Biochemist: The target is a nucleotidyltransferase family protein from Pseudomonadota: MIMNEKYLVDTISSVPEIMELLTILNDVELPNHYLAGGSITQAVWNRKLGNEPLYRVKDFDVVYFDQDEAMSEKEYEFLINSGKRHSVPVDVKNQAKVHEWYGKKFGNNIAPLTESEDGIRMWLPCFAVGVRLVKGAVNVFEPFGLEDQANMIIRPNKTAMSRENYDSMNRSFKQRWPNIEIKDW

The starting minibinder is: MSSSSSSSSGSREERKEEGRQFAIRFLRKYGLEAFLEAYLATSWENWTEEDKERMAEVLAAALN

Predicted structure:
Amino acid sequence: MIMNEKYLVDTISSVPEIMELLTILNDVELPNHYLAGGSITQAVWNRKLGNEPLYRVKDFDVVYFDQDEAMSEKEYEFLINSGKRHSVPVDVKNQAKVHEWYGKKFGNNIAPLTESEDGIRMWLPCFAVGVRLVKGAVNVFEPFGLEDQANMIIRPNKTAMSRENYDSMNRSFKQRWPNIEIKDW
Amino acid sequence: MSSSSSSSSGSREERKEEGRQFAIRFLRKYGLEAFLEAYLATSWENWTEEDKERMAEVLAAALN
């Protein structure tokens, strides 16, 4: 576990575009934010496979939590993406609003979240990882640890998804990551 | 005091003003040219009138 966290932090710290994004997220004062999810894990997998860290990364996922909305999601996303600071687009999602659209997208309703960490806990274990800069150091939120990430294992999170959602998510992962192990439901 | 109906609009206004100041400070730190270029190139069709007006006000304030 300490070794897996060090590997993740070393991977993130070696990518200037990611470190710039983490700084921007602090500078825009995005409340309770993380850079999170698949892009972080994909960077780790790319490094393990000898690829460039951002190889085939389609976007960066940023989560935050703001019930009173100092700015809207669109305003934050526009500011963060302004100009050509990032080679991939940054997707910004207010976890205080997820329950408003979750049922339409995934077929089951959820209660309102109370912090960004609640949103991250709903993801597949290998992707349930968030990072941010705290006093200049990369801080990691890893509610399920990093073993599945390190071992390239996709495992369901049955409390937060359906079998249909799990199967749908996995169709493209095996194609992109042929060596990945997908656990049965 | 627990009067919820009279205080909510004031708190929302205060929070929105905080957001405006965050945006102005951010633009001043990272420069206006890239933001202005992105602003002028954006299709604003799917933005609320409030968000469009706010982004215009933030830009104007940052140019000062």

Where does it sit?

Structural biologist: Against two helical stretches of the target and their neighboring loops. Ile24, Val28, Phe78 and Leu79 offer hydrophobic surface, while Asp27, Glu29, Asp68 and Glu75 supply negative charge. All structures and outcomes here are computed, not measured, and real binding may differ. Each trial modifies the best design so far, the reference.

Biochemist: Binder Arg25, in helix 1, forms a salt bridge with target Glu29. Should I expect R25E to boost binding?

Structural biologist: No, expect a decline. Glu25 finds no steady partner, probably because an acid now faces an acid.

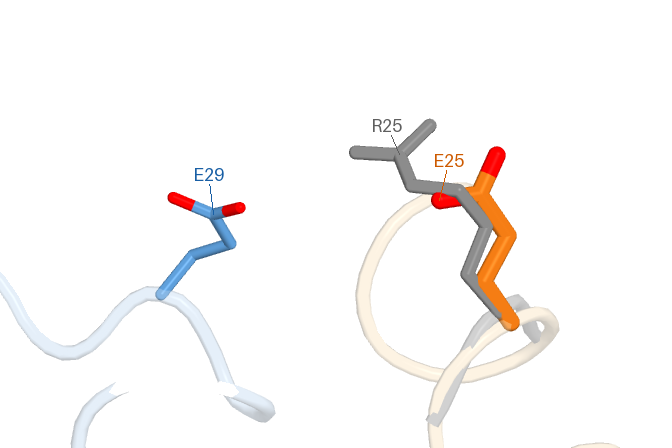
R25E beside target Glu29, with the old side chain gray, the new one orange and target residues blue. The close-ups each come from a single predicted structure, whose polar contacts are dashed; a bond that most other predictions lack is treated as absent in the text.

Biochemist: Binder Lys29 pairs with target Asp27, while Val58 in helix 3 has no steady contact. Would K29R with V58A be a step backward?

Structural biologist: Yes, predicted binding worsens greatly. No reliable pose emerges, so the cause is unclear and neither substitution can be singled out.

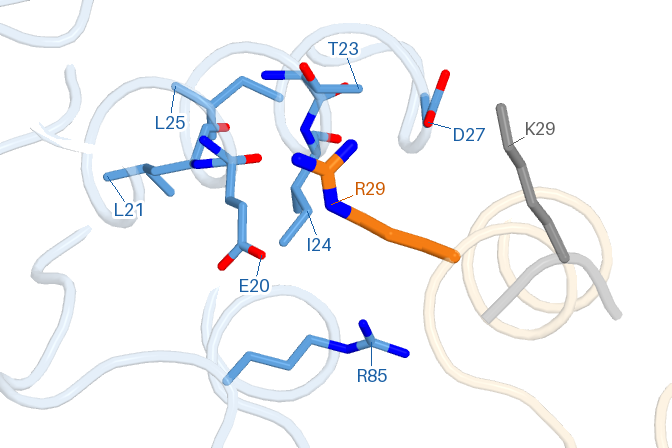
K29R laid onto the earlier pose, near target Ile24 and Asp27.

Biochemist: Binder Leu27, in helix 1, rests against target Leu79. Your call on L27D: keep, cut, or indifferent?

Structural biologist: Cut; predicted binding drops sharply. The placement becomes uncertain, but burying a charge against leucine is plausibly costly.

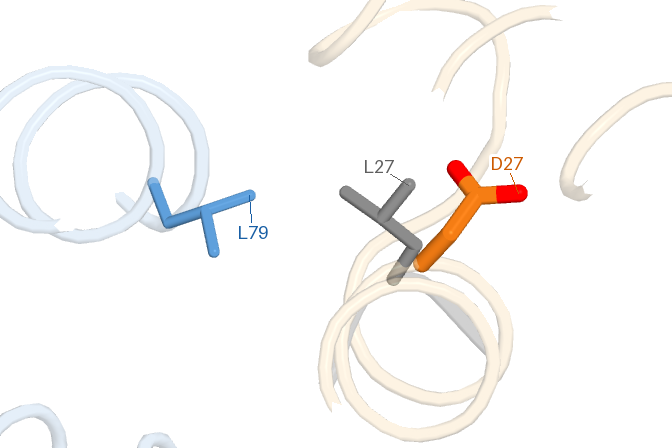
L27D with target Leu79.

Biochemist: Binder Phe26 touches target Ile24, Asp27, Val28 and Leu79. Does F26Y represent an improvement?

Structural biologist: No, a large predicted regression, without a trustworthy pose. This mostly hydrophobic patch may have no room for an added hydroxyl.

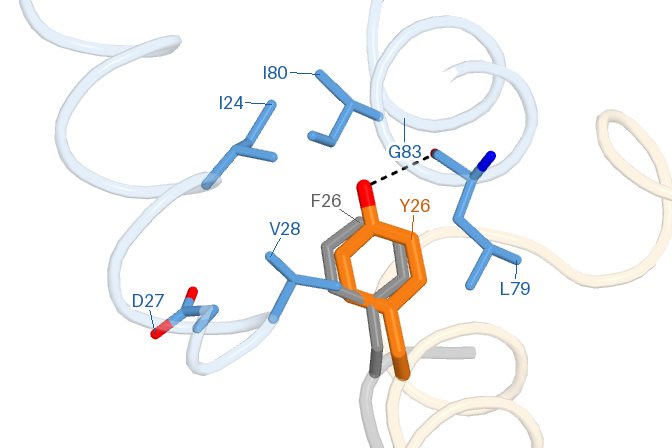
F26Y among target Ile24, Asp27, Val28 and Leu79.

Biochemist: Binder Phe22 lies against target Glu29, and Leu63 in helix 3 has no steady contact. Should I expect a boost from F22R with L63R?

Structural biologist: Yes, a boost is likely, and this becomes the reference. Arg22 forms a salt bridge with target Glu29, hydrogen-bonds to Tyr76 and touches Val28 and Met71. Arg63 has no steady partner in this pose, so Arg22 seems the likelier cause, though neither is tested alone.

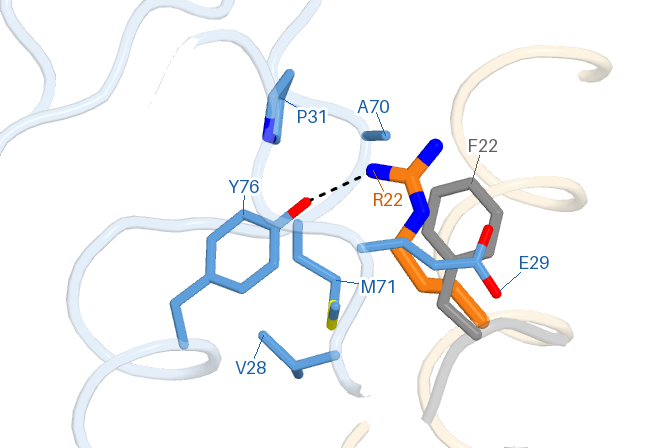
F22R with target Val28, Glu29, Met71 and Tyr76.

Biochemist: Binder Trp47, in a loop, contacts target Lys74, Glu75 and Phe78. Would W47Y be a step backward?

Structural biologist: No, the prediction is more like standing still, so the reference stays. Tyr47 loses target Glu75 but retains Lys74 and Phe78, suggesting a smaller ring suffices.

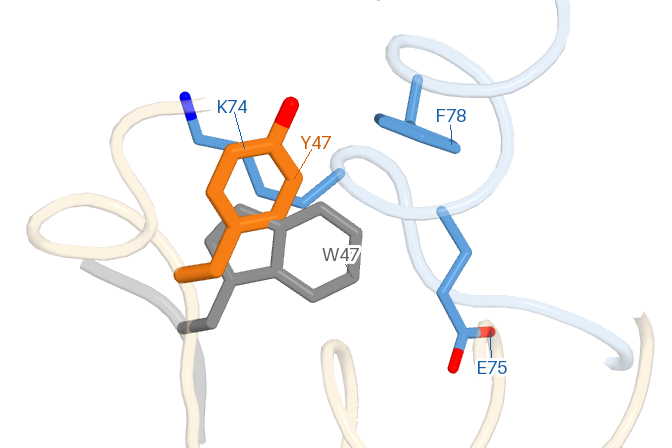
W47Y with target Lys74, Glu75 and Phe78.

Biochemist: Binder Arg25 and Trp47 still have those contacts, and loop residue Asn46 grazes target Lys74. Keep, cut, or indifferent on R25M, N46I and W47A together?

Structural biologist: Cut; modelled binding worsens. Met25 and Ile46 make no steady contact, and Ala47 reaches only target Lys74. Losing either the salt bridge or the aromatic packing could contribute.

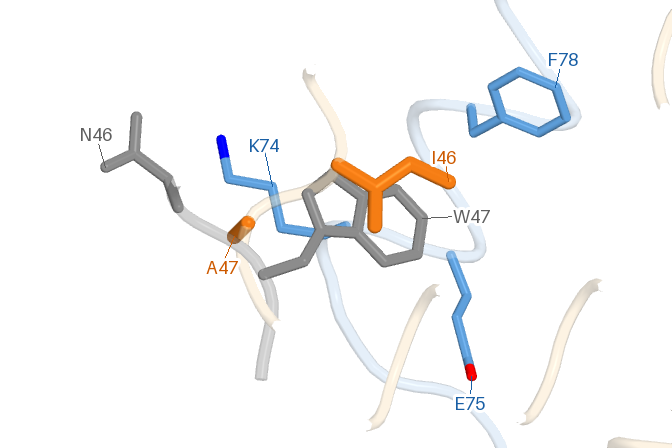
W47A and N46I near target Lys74, Glu75 and Phe78.

Biochemist: Binder Arg22 and Lys29 pair with target Glu29 and Asp27, respectively. Is R22W with K29Y an improvement?

Structural biologist: No, a large predicted regression. Trp22 touches target Val28, Tyr76 and Leu79, but Tyr29 has no steady partner. Both salt bridges vanish, as does binder Arg25's, and the new packing apparently cannot compensate.

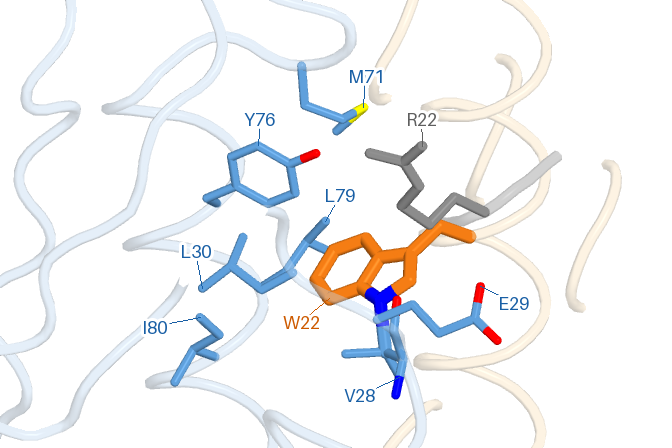
R22W with target Val28, Glu29, Tyr76 and Leu79.

Biochemist: Binder Phe35, in helix 2, contacts target Leu79 and Ser82; Arg25 and Trp47 are as before. Should R25H, F35W and W47Y together boost binding?

Structural biologist: No, expect a steep decline. His25 only brushes target Asp27, Trp35 trades Leu79 for Phe78, and Tyr47 touches Lys74 and Phe78. Since W47Y alone is neutral, suspicion falls on the lost salt bridge or the bulkier Trp35.

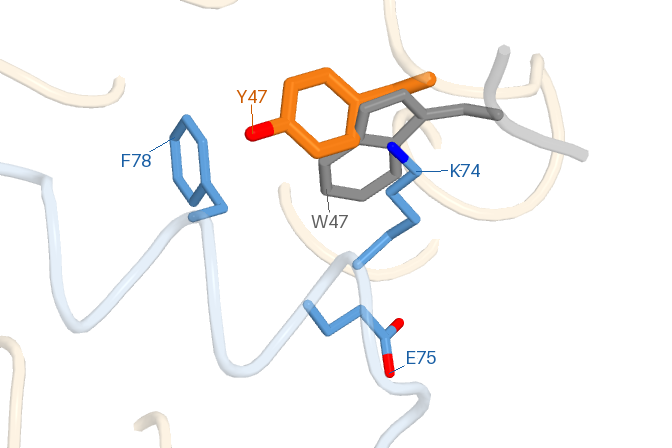
W47Y with target Lys74, Glu75 and Phe78.

Biochemist: Binder Phe26 still sits among target Ile24, Asp27, Val28 and Leu79. Would F26W be a step backward?

Structural biologist: Yes, predicted binding worsens greatly. Trp26 reaches target Ser82 and Gly83 and hydrogen-bonds to the Leu79 backbone, but leaves Ile24 and Asp27. Taken with the tyrosine result, this suggests a space fitted to phenylalanine.

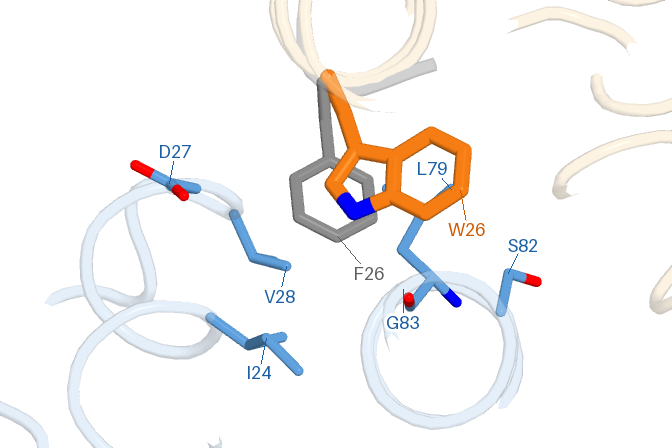
F26W with target Ile24, Asp27, Val28, Leu79, Ser82 and Gly83.

Biochemist: Binder Met55, in helix 3, touches target Glu75, Phe78 and Leu79. What is your call on M55L?

Structural biologist: Keep; predicted binding improves, making this the reference. Leu55 touches only target Phe78, while binder Phe35 gains contact with Phe78 and Arg54 with target Glu75. The contacts give no clear explanation, though the less flexible leucine may help its neighbors settle.

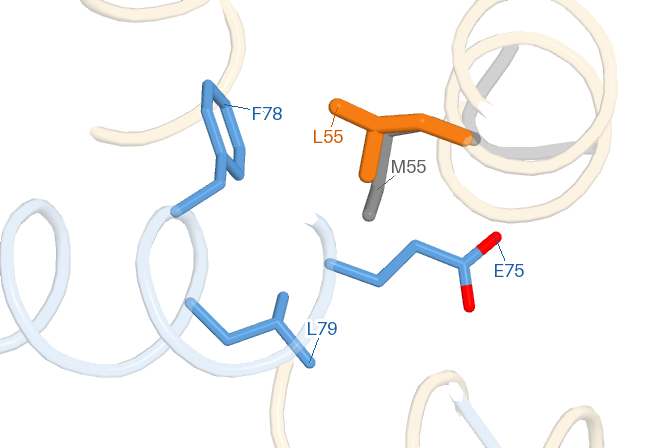
M55L with target Glu75, Phe78 and Leu79.

Biochemist: Binder Phe35 now contacts target Phe78, Leu79, Ser82 and Gly83, while Val58 and Leu59 in helix 3 have no steady partners. Do F35P, V58A and L59I together represent an improvement?

Structural biologist: Yes, a predicted improvement, and all three enter the reference. The pose shifts: Pro35 retains target Phe78 and Ser82, Ile59 meets Phe78, Asn81 and Ser82, and Ala58 has no steady contact. Smaller side chains may let helix 3 approach, but the credit cannot be divided.

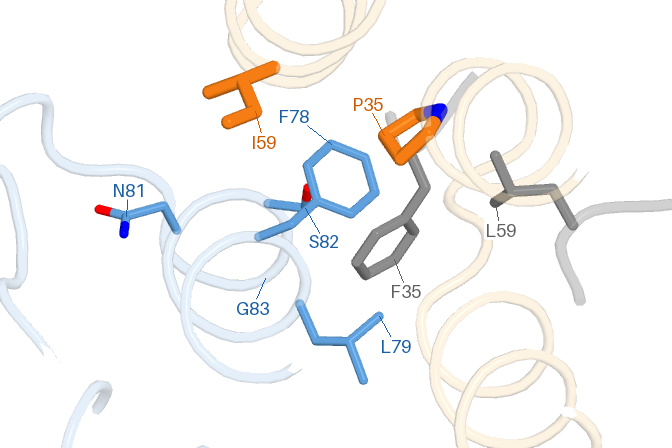
F35P and L59I near target Phe78, Asn81 and Ser82.

Biochemist: Binder Arg15, in helix 1, hydrogen-bonds to the target's Asp68 backbone, and Ile59 has those new contacts. Should I expect a boost from R15W with I59F?

Structural biologist: No, expect a large decline. Trp15 merely leans on target Asp68, and Phe59 retains only Ser82. The lost hydrogen bond or a poorly fitting ring could be responsible.

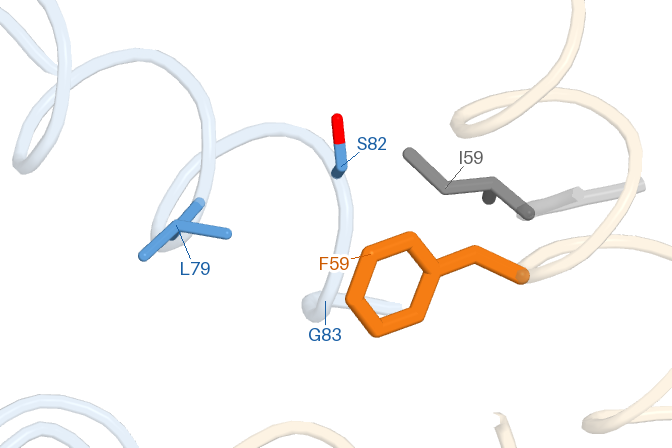
I59F near target Leu79, Ser82 and Gly83, with the old binder laid onto the new pose.

Biochemist: Binder Ala23 touches target Leu79, and Lys29 pairs with target Asp27. Would A23S with K29H be a step backward?

Structural biologist: Yes, modelled binding is far worse. Ser23 hydrogen-bonds to target Glu75, and His29 to Asp27. These bonds seem poor replacements for a hydrophobic contact and a salt bridge.

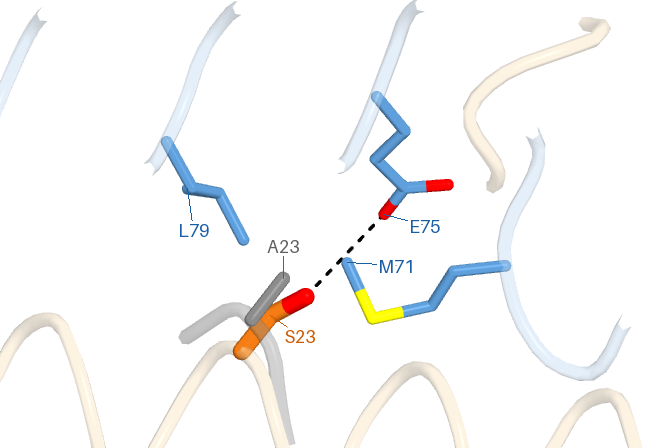
A23S with target Met71, Glu75 and Leu79.

Biochemist: Binder Tyr30, in helix 1, lies against target Ile24 and hydrogen-bonds to Asp27; binder Pro35 touches target Phe78 and Ser82. Keep, cut, or indifferent on Y30R with P35L?

Structural biologist: Cut; predicted binding worsens. Arg30 forms salt bridges with target Glu20 and Asp27 and still touches Ile24, while Leu35 keeps proline's partners. Those contacts don't explain the decline, though binder Arg22 loses its hydrogen bonds to the target backbone.

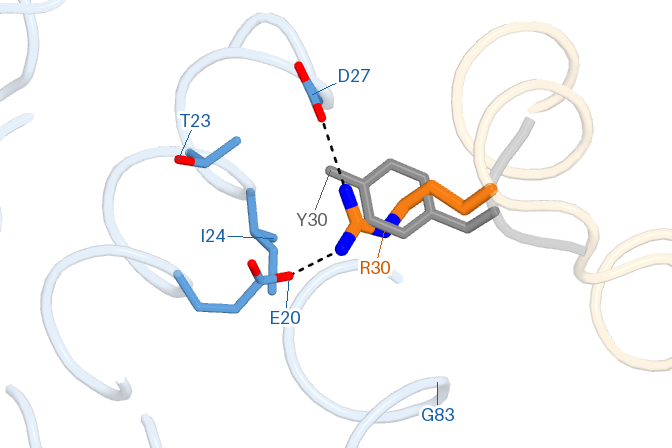
Y30R with target Glu20, Ile24 and Asp27.

Biochemist: Binder Arg15 bonds to the target's Asp68 backbone, and Ala62 in helix 3 makes a backbone hydrogen bond with target Arg85. Is R15H with A62Y an improvement?

Structural biologist: No, a large predicted regression. His15 only rests against target Asp68, and Tyr62 has no steady contact. Either lost hydrogen bond might matter.

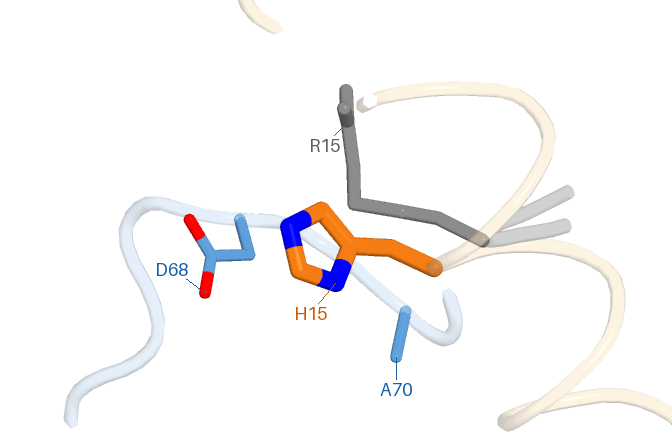
R15H with target Asp68 and Ala70.

Biochemist: Binder Gly19, in helix 1, skims target Ala70 and Met71, and Tyr30 holds target Ile24 and Asp27. Should G19I with Y30K boost binding?

Structural biologist: No, expect a decline. Ile19 touches target Met71, and Lys30 pairs with Asp27 but loses Ile24. Charge may not replace the ring, or isoleucine may crowd helix 1.

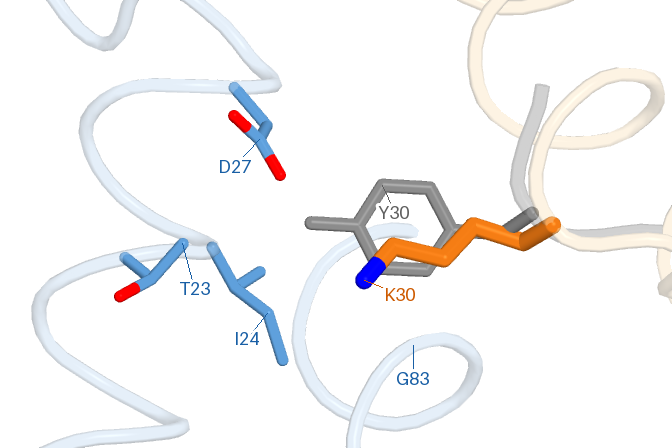
Y30K with target Ile24 and Asp27.

Biochemist: Binder Tyr30 has those same contacts, and loop residue Leu32 touches target Ser82. Would Y30T with L32F be a step backward?

Structural biologist: Yes, predicted binding worsens greatly. The pose shifts, and neither new residue makes steady contact. Threonine may be too short, and phenylalanine may fit awkwardly.

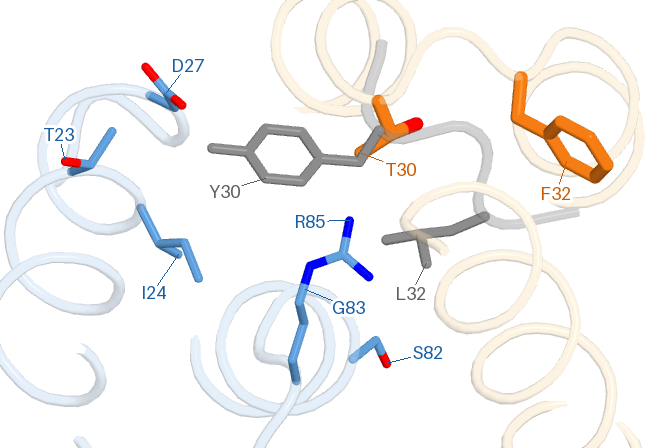
Y30T and L32F near target Ile24, Asp27 and Ser82.

Biochemist: Which design comes out best overall?

Structural biologist: The one carrying F22R, F35P, M55L, V58A, L59I and L63R. It has a confidently modelled interface and is predicted to bind far better than the start: MSSSSSSSSGSREERKEEGRQRAIRFLRKYGLEAPLEAYLATSWENWTEEDKERLAEAIAAARN

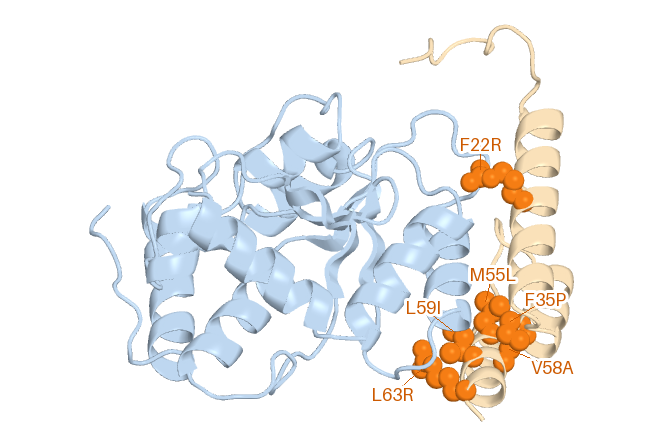
The final complex, with the target pale blue, the binder pale orange and side chains that differ from the start as orange spheres.

Biochemist: What does this target want from a binder?

Structural biologist: The predictions favor a hydrophobic center with a positive edge. The clearest preferences are binder Phe26 and Leu27 against target Leu79, and binder Arg25 over an acid. Leucine beats methionine at binder position 55, beside target Phe78, while tryptophan and tyrosine serve equally at 47.

Combined substitutions give less certain support for binder Arg22, Lys29 and Arg15 near target Glu29, Asp27 and Asp68, and for binder Tyr30 spanning target Ile24 and Asp27. They also favor compact, nonpolar binder residues: Ala23 beside target Leu79, and Pro35 and Ile59 beside target Phe78 and Ser82.

The predictions argue against acids at binder positions 25 and 27, against enlarging the ring at 26, and against trading salt bridges for aromatic bulk.